Side-chain swaps in a minibinder against a ketosteroid isomerase-like protein

The binder covered a face of beta sheet, and the adjoining C-terminal tail, on a ketosteroid isomerase-like protein from Solirubrobacter. This surface mixed nonpolar side chains with lysine, arginine and aspartate. All structures and effects on binding described here were computed, not measured.

Target sequence: MARPDYYGNPAGLTEEIETVRALYDAFERRDVDAMLAAISDDCELFLEGTARLAGRSEPYRGHAGLREYLADVERLWEELVLHATDYRAVPGSVIVMGHITGRREGLDVRRASVWTWKVTAGRATSVKAADLGDMA

Starting binder, 64 residues: MTREEQKKYIRNRGYNSGRLDRLLDFLLDELDKKESSNSENSDVFEIVEELIDEFIDQEVEKLQ

The predicted pose of the binder on its target:
Amino acid sequence: MARPDYYGNPAGLTEEIETVRALYDAFERRDVDAMLAAISDDCELFLEGTARLAGRSEPYRGHAGLREYLADVERLWEELVLHATDYRAVPGSVIVMGHITGRREGLDVRRASVWTWKVTAGRATSVKAADLGDMA
Amino acid sequence: MTREEQKKYIRNRGYNSGRLDRLLDFLLDELDKKESSNSENSDVFEIVEELIDEFIDQEVEKLQ
């Protein structure tokens, strides 16, 4: 089977990528309603960068969890921007490469990141972020 | 440095655009192999984490 096109994606997986892209766009705008509409009712958000700073040992879950995550972001980060630069879709999942930029306690950060999204029926059911370290 | 210290160094300081490009290439190639080997029962979170760890091991070996 041929490997994907310029963006590295197999034919027929555009909907999964669009779901995930819409979540990054909605996060940039802090559009909570748009994000809620794009996740499942029991979506698991393994966003340990912010969760650890908030003192949480459990993932954020569902609509309530998403609201808690966004509140923690606002409280803990002076600035946080997610830069999703490359998307790779496989059946049921989207792997996103990119980085974050932000400011916390007066210090700028720029860190490489990989996000793995599970997507079903046009909604994200889970995401897990892996922090890869400082970008030069 | 111990191997664990080298891994921490790479995770905390070592990503420039070249290393990120190599990681992307590595992930894409390995995900292709998984697709070809019928891995539909595998948890994609575990797969990606294992691939990132393997990539970091390879980068650590370059420090030797």
């Amino acid at each position: 089977m041929a490997r994907p096109d310029y963006y590295g994606n197999p034919a027929g997986l555009t909907e999964e990528i669009e779901t995930v892209r819409a979540l990054y766009d909605a996060f940039e705008r802090r559009d909570v309603d748009a994000m809620l509409a794009a996740i499942s009712d029991d979506c698991e958000l393994f966003l340990e960068g912010t969760a650890r700073l908030a003192g949480r040992s459990e993932p954020y879950r569902g609509h309530a969890g998403l609201r808690e995550y966004l509140a923690d972001v606002e409280r803990l980060w002076e600035e946080l921007v997610l830069h999703a630069t490359d998307y790779r879709a496989v059946p049921g999942s989207v792997i996103v490469m990119g980085h974050i930029t932000g400011r916390r306690e007066g210090l700028d950060v720029r860190r490489a990141s990989v996000w793995t999204w599970k997507v079903t029926a046009g909604r994200a059911t889970s995401v897990k972020a892996a922090d890869l370290g400082d970008m030069a | 440095m111990t191997r664990e210290e080298q891994k921490k160094y790479i995770r905390n300081r070592g990503y420039n655009s070249g290393r990120l490009d190599r990681l992307l290439d590595f992930l894409l190639d390995e995900l292709d192999k998984k697709e070809s080997s019928n891995s539909e029962n595998s948890d994609v979170f575990e797969i990606v984490e294992e691939l990132i760890d393997e990539f970091i091991d390879q980068e650590v070996e370059k420090l030797q």

The binder laid its second and third helices across the sheet, while the loop after its first helix met the tail. Each variant was made from, and compared with, the best design up to that point, called the working design.

(1) Phe45Glu, in helix 3, was expected to be a far weaker binder. The ring had rested against target Phe46, Thr116, Lys118 and Ser126 through Lys128, and with glutamate the binder could not be placed reliably. Despite its lysines, this patch probably needed a broad nonpolar partner. Phe45 stayed.

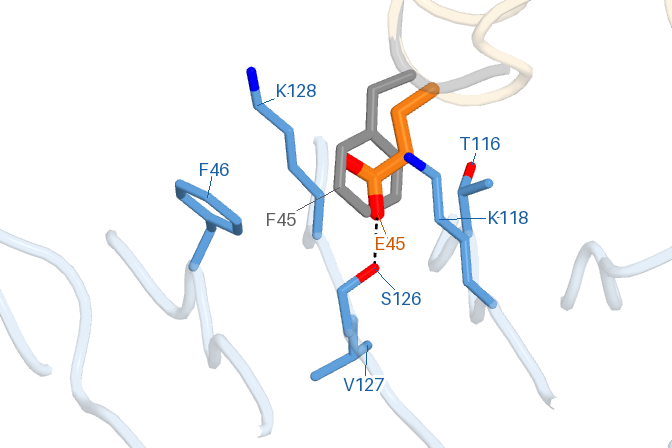
Phe45Glu, with the old side chain gray, the new one orange, and target residues including Phe46, Thr116, Lys118 and Lys128 blue. The close-ups each come from a single predicted structure, whose polar contacts are dashed; a bond that most other predictions lack is treated as absent in the text.

(2) Arg13Lys left predicted affinity about the same and was not kept. The helix 1 arginine had only grazed target Asp134, and lysine, carrying the same charge, found no lasting contact.

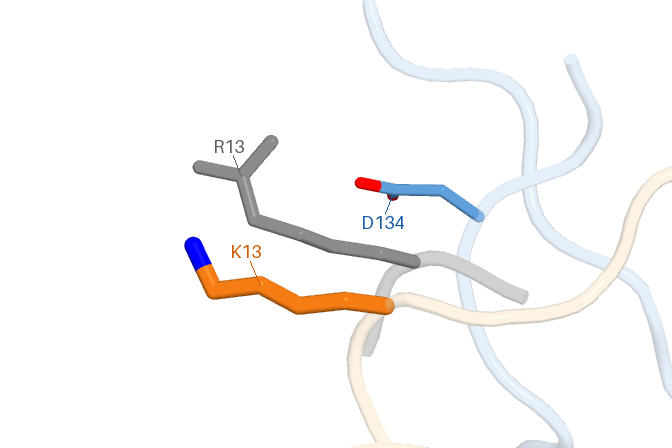
Arg13Lys beside target Asp134.

(3) Asn12Gln, also in helix 1, was level by the score. Asparagine had brushed target Arg111 and Asp134, while the longer amide brushed only Asp134. Extra reach seemed to offer little, and Asn12 remained.

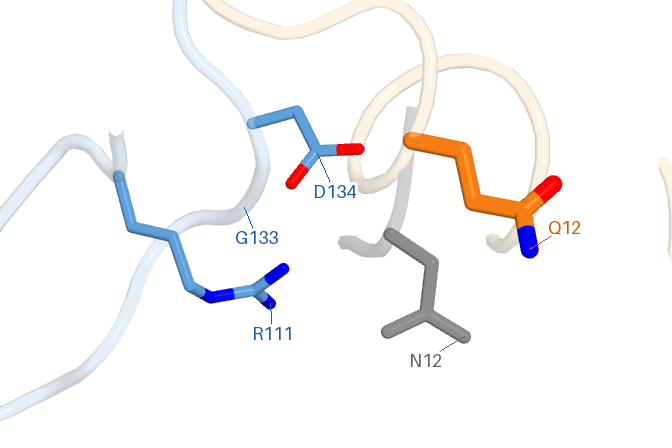
Asn12Gln near target Arg111, Gly133 and Asp134.

(4) Asp32Gly/Glu49Arg was expected to hurt and was dropped. Asp32 in helix 2 had formed a salt bridge with target Arg3, and Glu49 in helix 3 another with target Lys128. The variant had no dependable binding position. Glycine may have loosened its helix, or arginine repelled the lysine, but the effects were not separated.

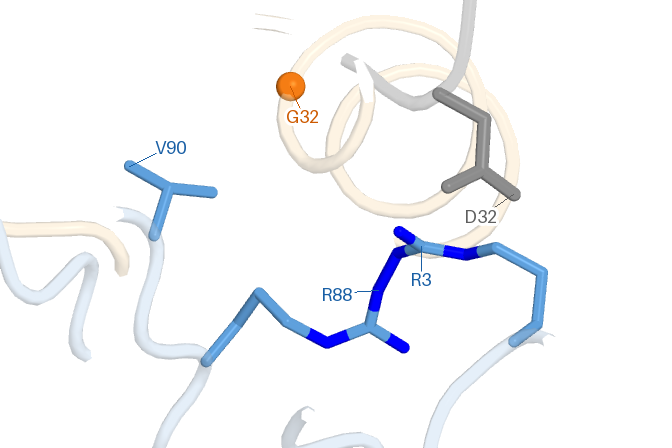
Asp32Gly, overlaid on the earlier design's pose, with target Arg3, Arg88 and Val90.

(5) With Glu35Tyr, predicted affinity increased. The helix 2 glutamate had scarcely reached target Met1, whereas tyrosine settled against target Val90. Covering this nonpolar side chain with a ring plausibly extended the interface. The variant became the working design.

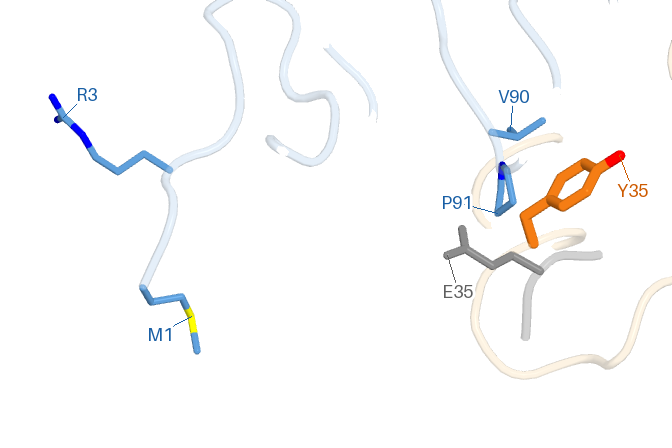
Glu35Tyr with target Met1, Arg3, Val90 and Pro91.

(6) Tyr15Met made no appreciable difference to predicted affinity. The loop tyrosine had lain against target Ala112, Leu132 and Gly133, with backbone hydrogen bonds to Asp134 and Ala136. Methionine kept only Leu132, though new packing by binder Leu20 and Leu28 may have compensated. The working design was unchanged.

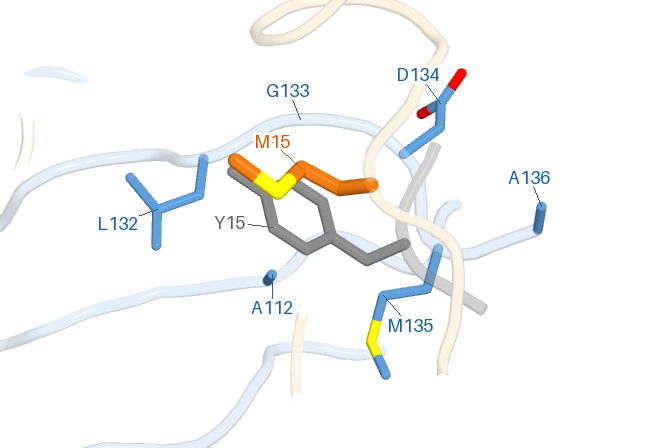
Tyr15Met with target Ala112 and Leu132 through Ala136.

(7) Leu24Ile, in helix 2, was superior by the score and was carried forward. Both isomers touched target Asp86 and Met97, so the benefit may have come from how the branched isoleucine seated its neighbours. Binder Leu27 gained target Val114, Leu31 reached target Arg88, and the Leu28 backbone hydrogen-bonded to that arginine. Binder Glu49 lost its salt bridge, and Tyr15 its backbone bond to target Ala136.

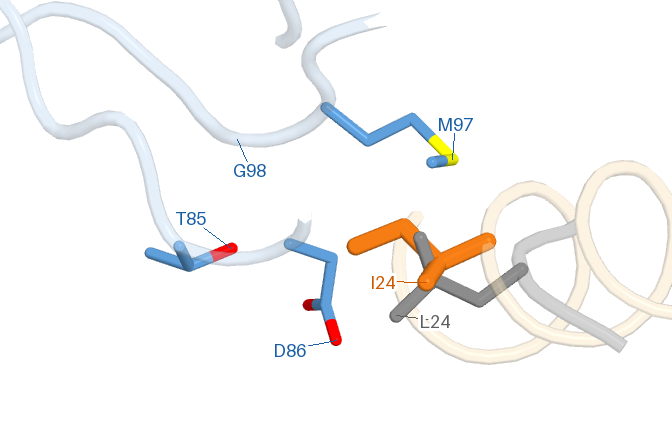
Leu24Ile with target Thr85, Asp86, Met97 and Gly98.

(8) Tyr15Phe was expected neither to help nor to hurt, and was set aside. The loop ring still met target Ala112 but traded Leu132 and Gly133 for Met135, suggesting that the hydroxyl was dispensable.

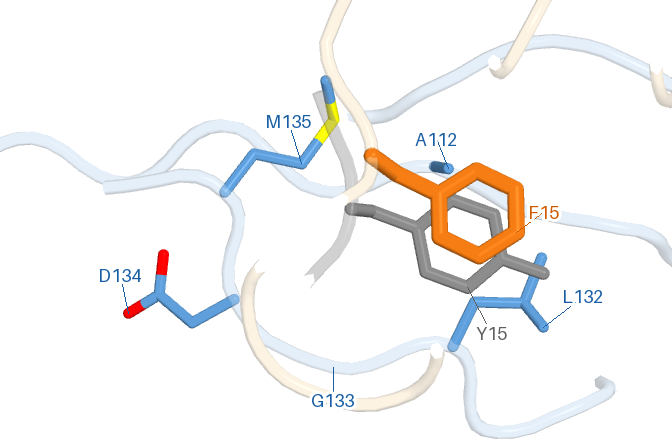
Tyr15Phe with target Ala112 and Leu132 through Met135.

(9) Predicted affinity decreased sharply with Leu28Trp/Phe45Leu. In helix 2, tryptophan kept target Arg88 and Met97 and added Asp86, Tyr87 and Ile95, but its backbone hydrogen bond disappeared, and binder Leu27 lost its packing. Leu45 no longer reached target Ser126 or Val127. Crowding at one site, underfilling at the other, or both could have been responsible. Neither swap was kept.

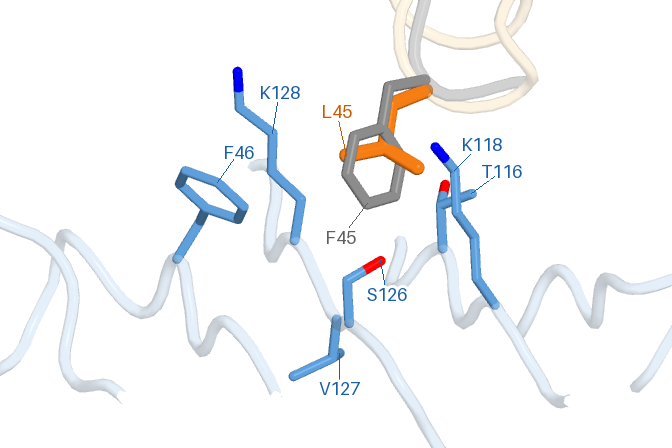
Phe45Leu with target Phe46, Thr116, Lys118 and Ser126 through Lys128.

(10) Leu31Ile was roughly equal by the score, so Leu31 stayed. Either side chain bridged from helix 2 to target Arg88 and Ile95. A new hydrogen bond from binder Tyr35 to the backbone of target Pro91 brought no evident advantage.

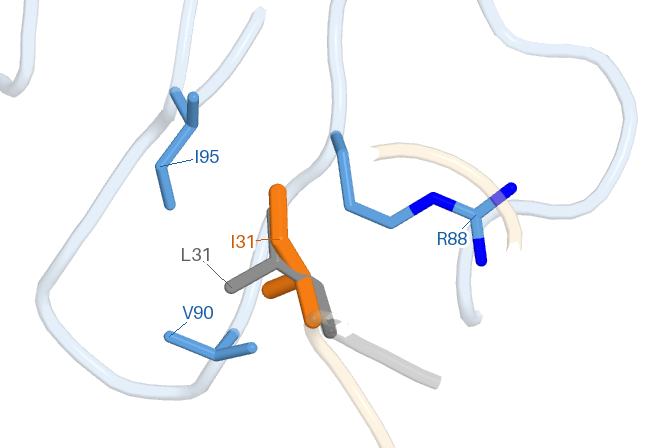
Leu31Ile with target Arg88, Val90 and Ile95.

(11) The Leu20Asp variant was expected to be a weaker binder and was discarded. The helix 2 leucine had covered target Ala112 and Met135, whereas aspartate held no stable contact. The binder shifted, pulling Tyr15 off target Leu132 and Tyr35 off target Pro91. A short, charged side chain apparently suited this nonpolar spot poorly.

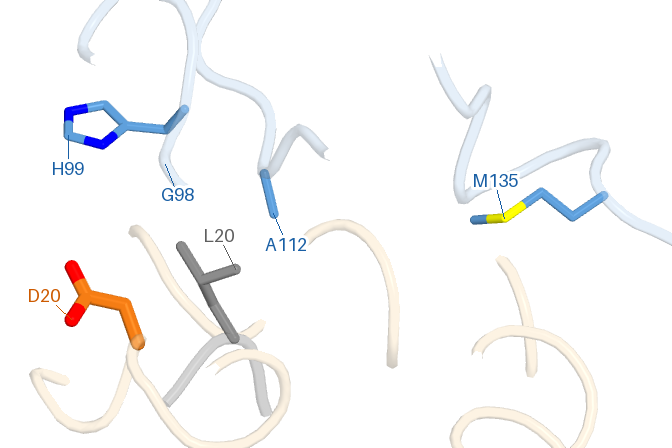
Leu20Asp with target Gly98, His99, Ala112 and Met135.

(12) Ser17Tyr/Phe45Glu was inferior by the score and was not adopted. In helix 2, tyrosine reached target His99 and Met135, where serine had had no regular partner. Glu45 retained target Thr116, Lys118 and Lys128 but lost Phe46, Ser126 and Val127, and binder Asp43 lost its salt bridge to Lys118. Given the first variant, glutamate was the likely liability, while the tyrosine's own effect remained unknown.

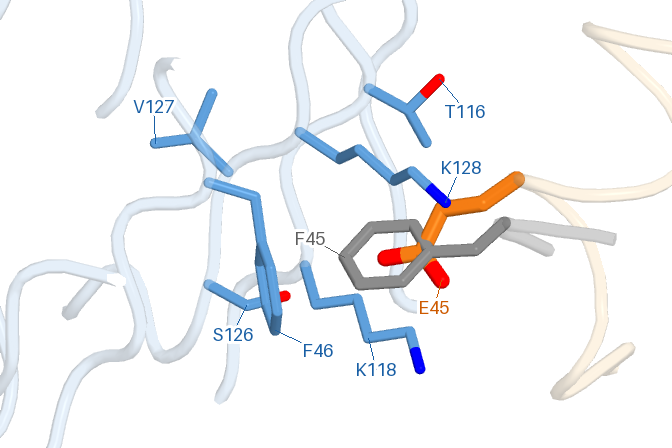
Phe45Glu among target Phe46, Thr116, Lys118 and Ser126 through Lys128.

(13) Val48Glu was expected to hurt severely. The helix 3 valine had sat against target Ile95, and no trustworthy arrangement of the complex emerged after the swap. Pressing a carboxylate against hydrocarbon probably cost it water without supplying a polar partner. Val48 was retained.

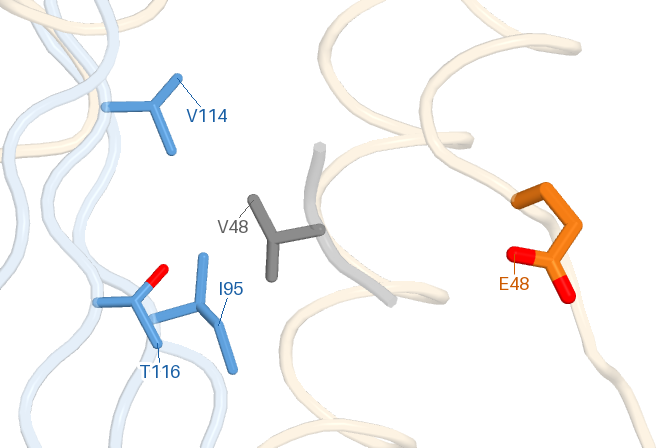
Val48Glu, overlaid on the earlier design's pose, with target Ile95, Val114 and Thr116.

(14) Gly14Tyr decreased predicted affinity. The loop glycine had skimmed target Asp134, and tyrosine merely skimmed target Ala112, which binder Tyr15 no longer covered. The loop may have needed glycine's small size or backbone freedom, and Gly14 stayed.

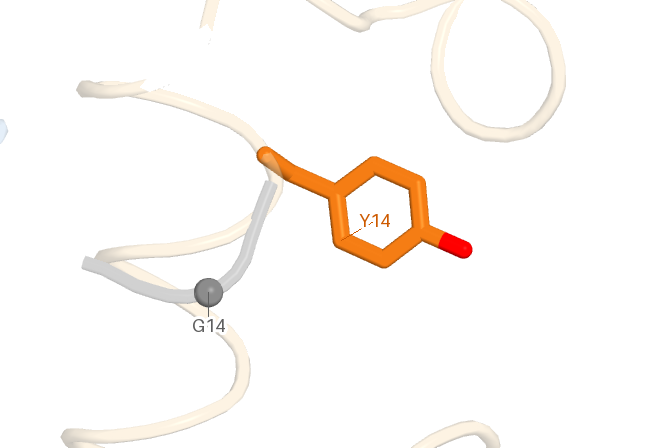
Gly14Tyr, with the old binder overlaid on the new pose and no target residue near enough to draw.

(15) Tyr35Ala was far inferior by the score. The ring had spanned target Val90 and Pro91, while alanine hardly reached Val90. Together with the earlier glutamate, this suggested that position 35 needed enough bulk to cover that patch. Tyrosine remained.

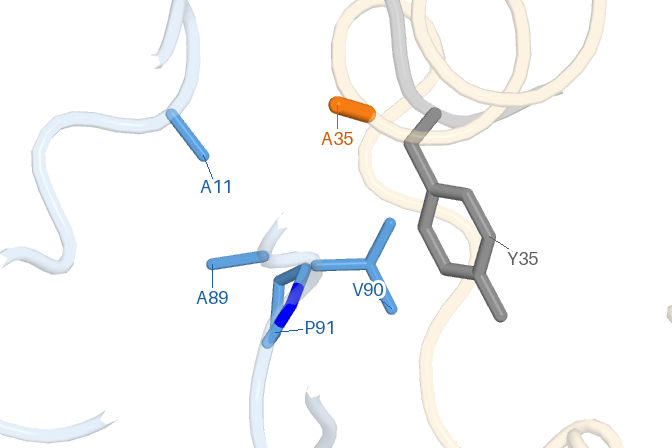
Tyr35Ala with target Ala11, Ala89, Val90 and Pro91.

(16) Arg13Asn/Tyr15Met was expected to be a stronger binder and became the working design. Position 13 went from glancing contact with target Gly133 and Asp134 to equally light contact with Asp134 and Ala136. Met15 kept target Leu132 but gave up Ala112 and Gly133. These contacts did not explain the gain. Methionine alone had been neutral in an earlier background and asparagine was never tried alone, so the credit stayed with the pair.

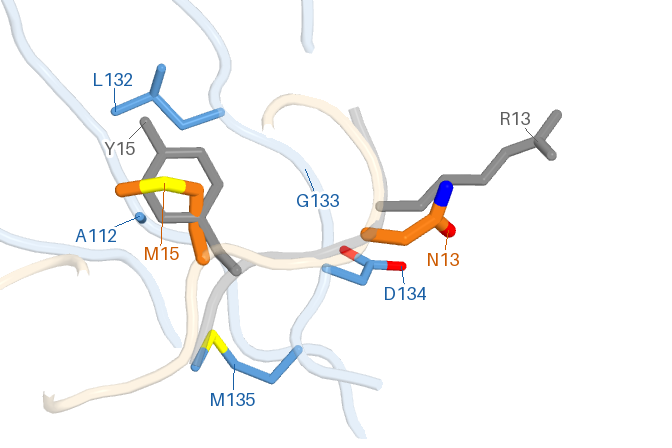
Arg13Asn/Tyr15Met with target Ala112 and Leu132 through Met135.

(17) Arg11His, in helix 1, was expected to hurt and was not kept. Both residues leaned on target Leu132 and shared a backbone hydrogen bond with target Gly133, leaving the decline unexplained. It came even though binder Glu49 regained its salt bridge.

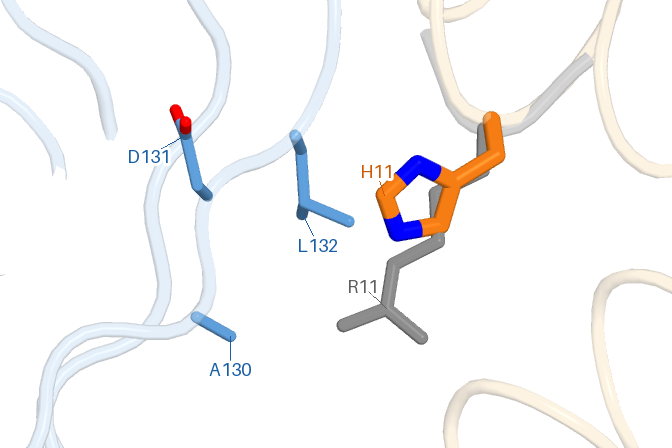
Arg11His with target Ala130, Asp131 and Leu132.

(18) With Ile24Met/Val44Ala, predicted affinity decreased. Methionine preserved the contacts with target Asp86 and Met97, although binder Leu31 lost target Arg88. In helix 3, valine had nestled against target Ser93, Thr116 and Lys118, while alanine only grazed the first two. Looser packing from either swap could have contributed, and both were dropped.

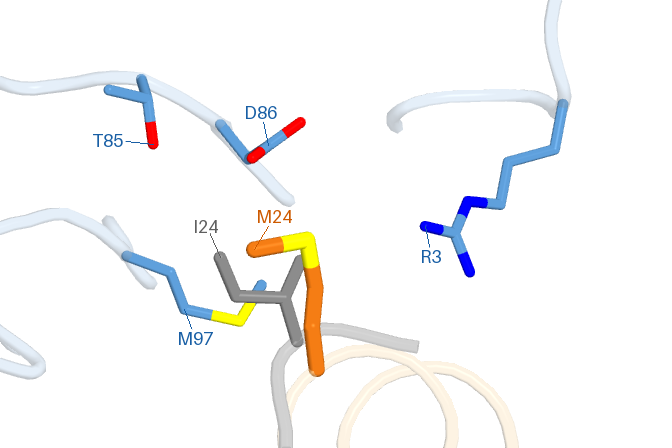
Ile24Met with target Arg3, Thr85, Asp86 and Met97.

The best design overall carried Arg13Asn/Tyr15Met/Leu24Ile/Glu35Tyr. It was expected to be a far stronger binder than the start, and its interface was modelled with confidence.

Final binder: MTREEQKKYIRNNGMNSGRLDRLIDFLLDELDKKYSSNSENSDVFEIVEELIDEFIDQEVEKLQ

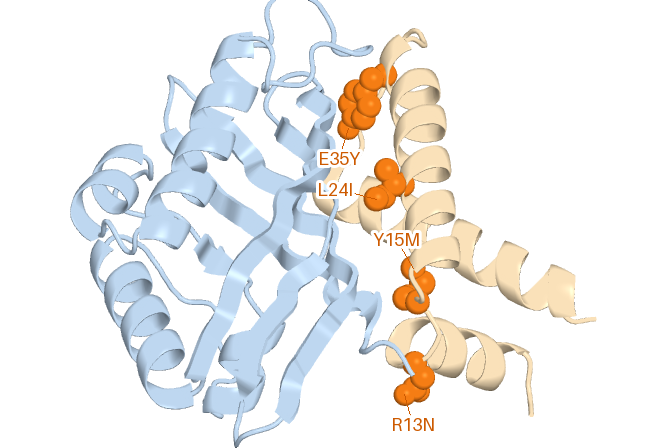
The final complex, with the target pale blue, the binder pale orange and the side chains that differ from the start as orange spheres.

The predictions favored broad nonpolar coverage of the sheet. On binder helix 3, this meant an aromatic Phe45 against target Phe46 and its neighbours, Val48 on target Ile95, and possibly the bulk of Val44. On helix 2, it meant Leu20 on target Ala112, the branched Ile24 on target Asp86 and Met97, and a large Tyr35 over target Val90 and Pro91. Binder Leu27 and Leu28 filled the space between, and position 31 accepted leucine or isoleucine.

Along the target's tail, the favored design made backbone hydrogen bonds through Arg11 and Asn12, kept Gly14, and paired Asn13 with Met15. The predictions argued against acidic side chains at binder positions 20, 45 and 48, alanine at 35, tyrosine at 14 and histidine at 11, as well as the combinations Leu28Trp/Phe45Leu and Asp32Gly/Glu49Arg. An added contact or salt bridge did not reliably raise predicted affinity, particularly when existing nonpolar packing was lost.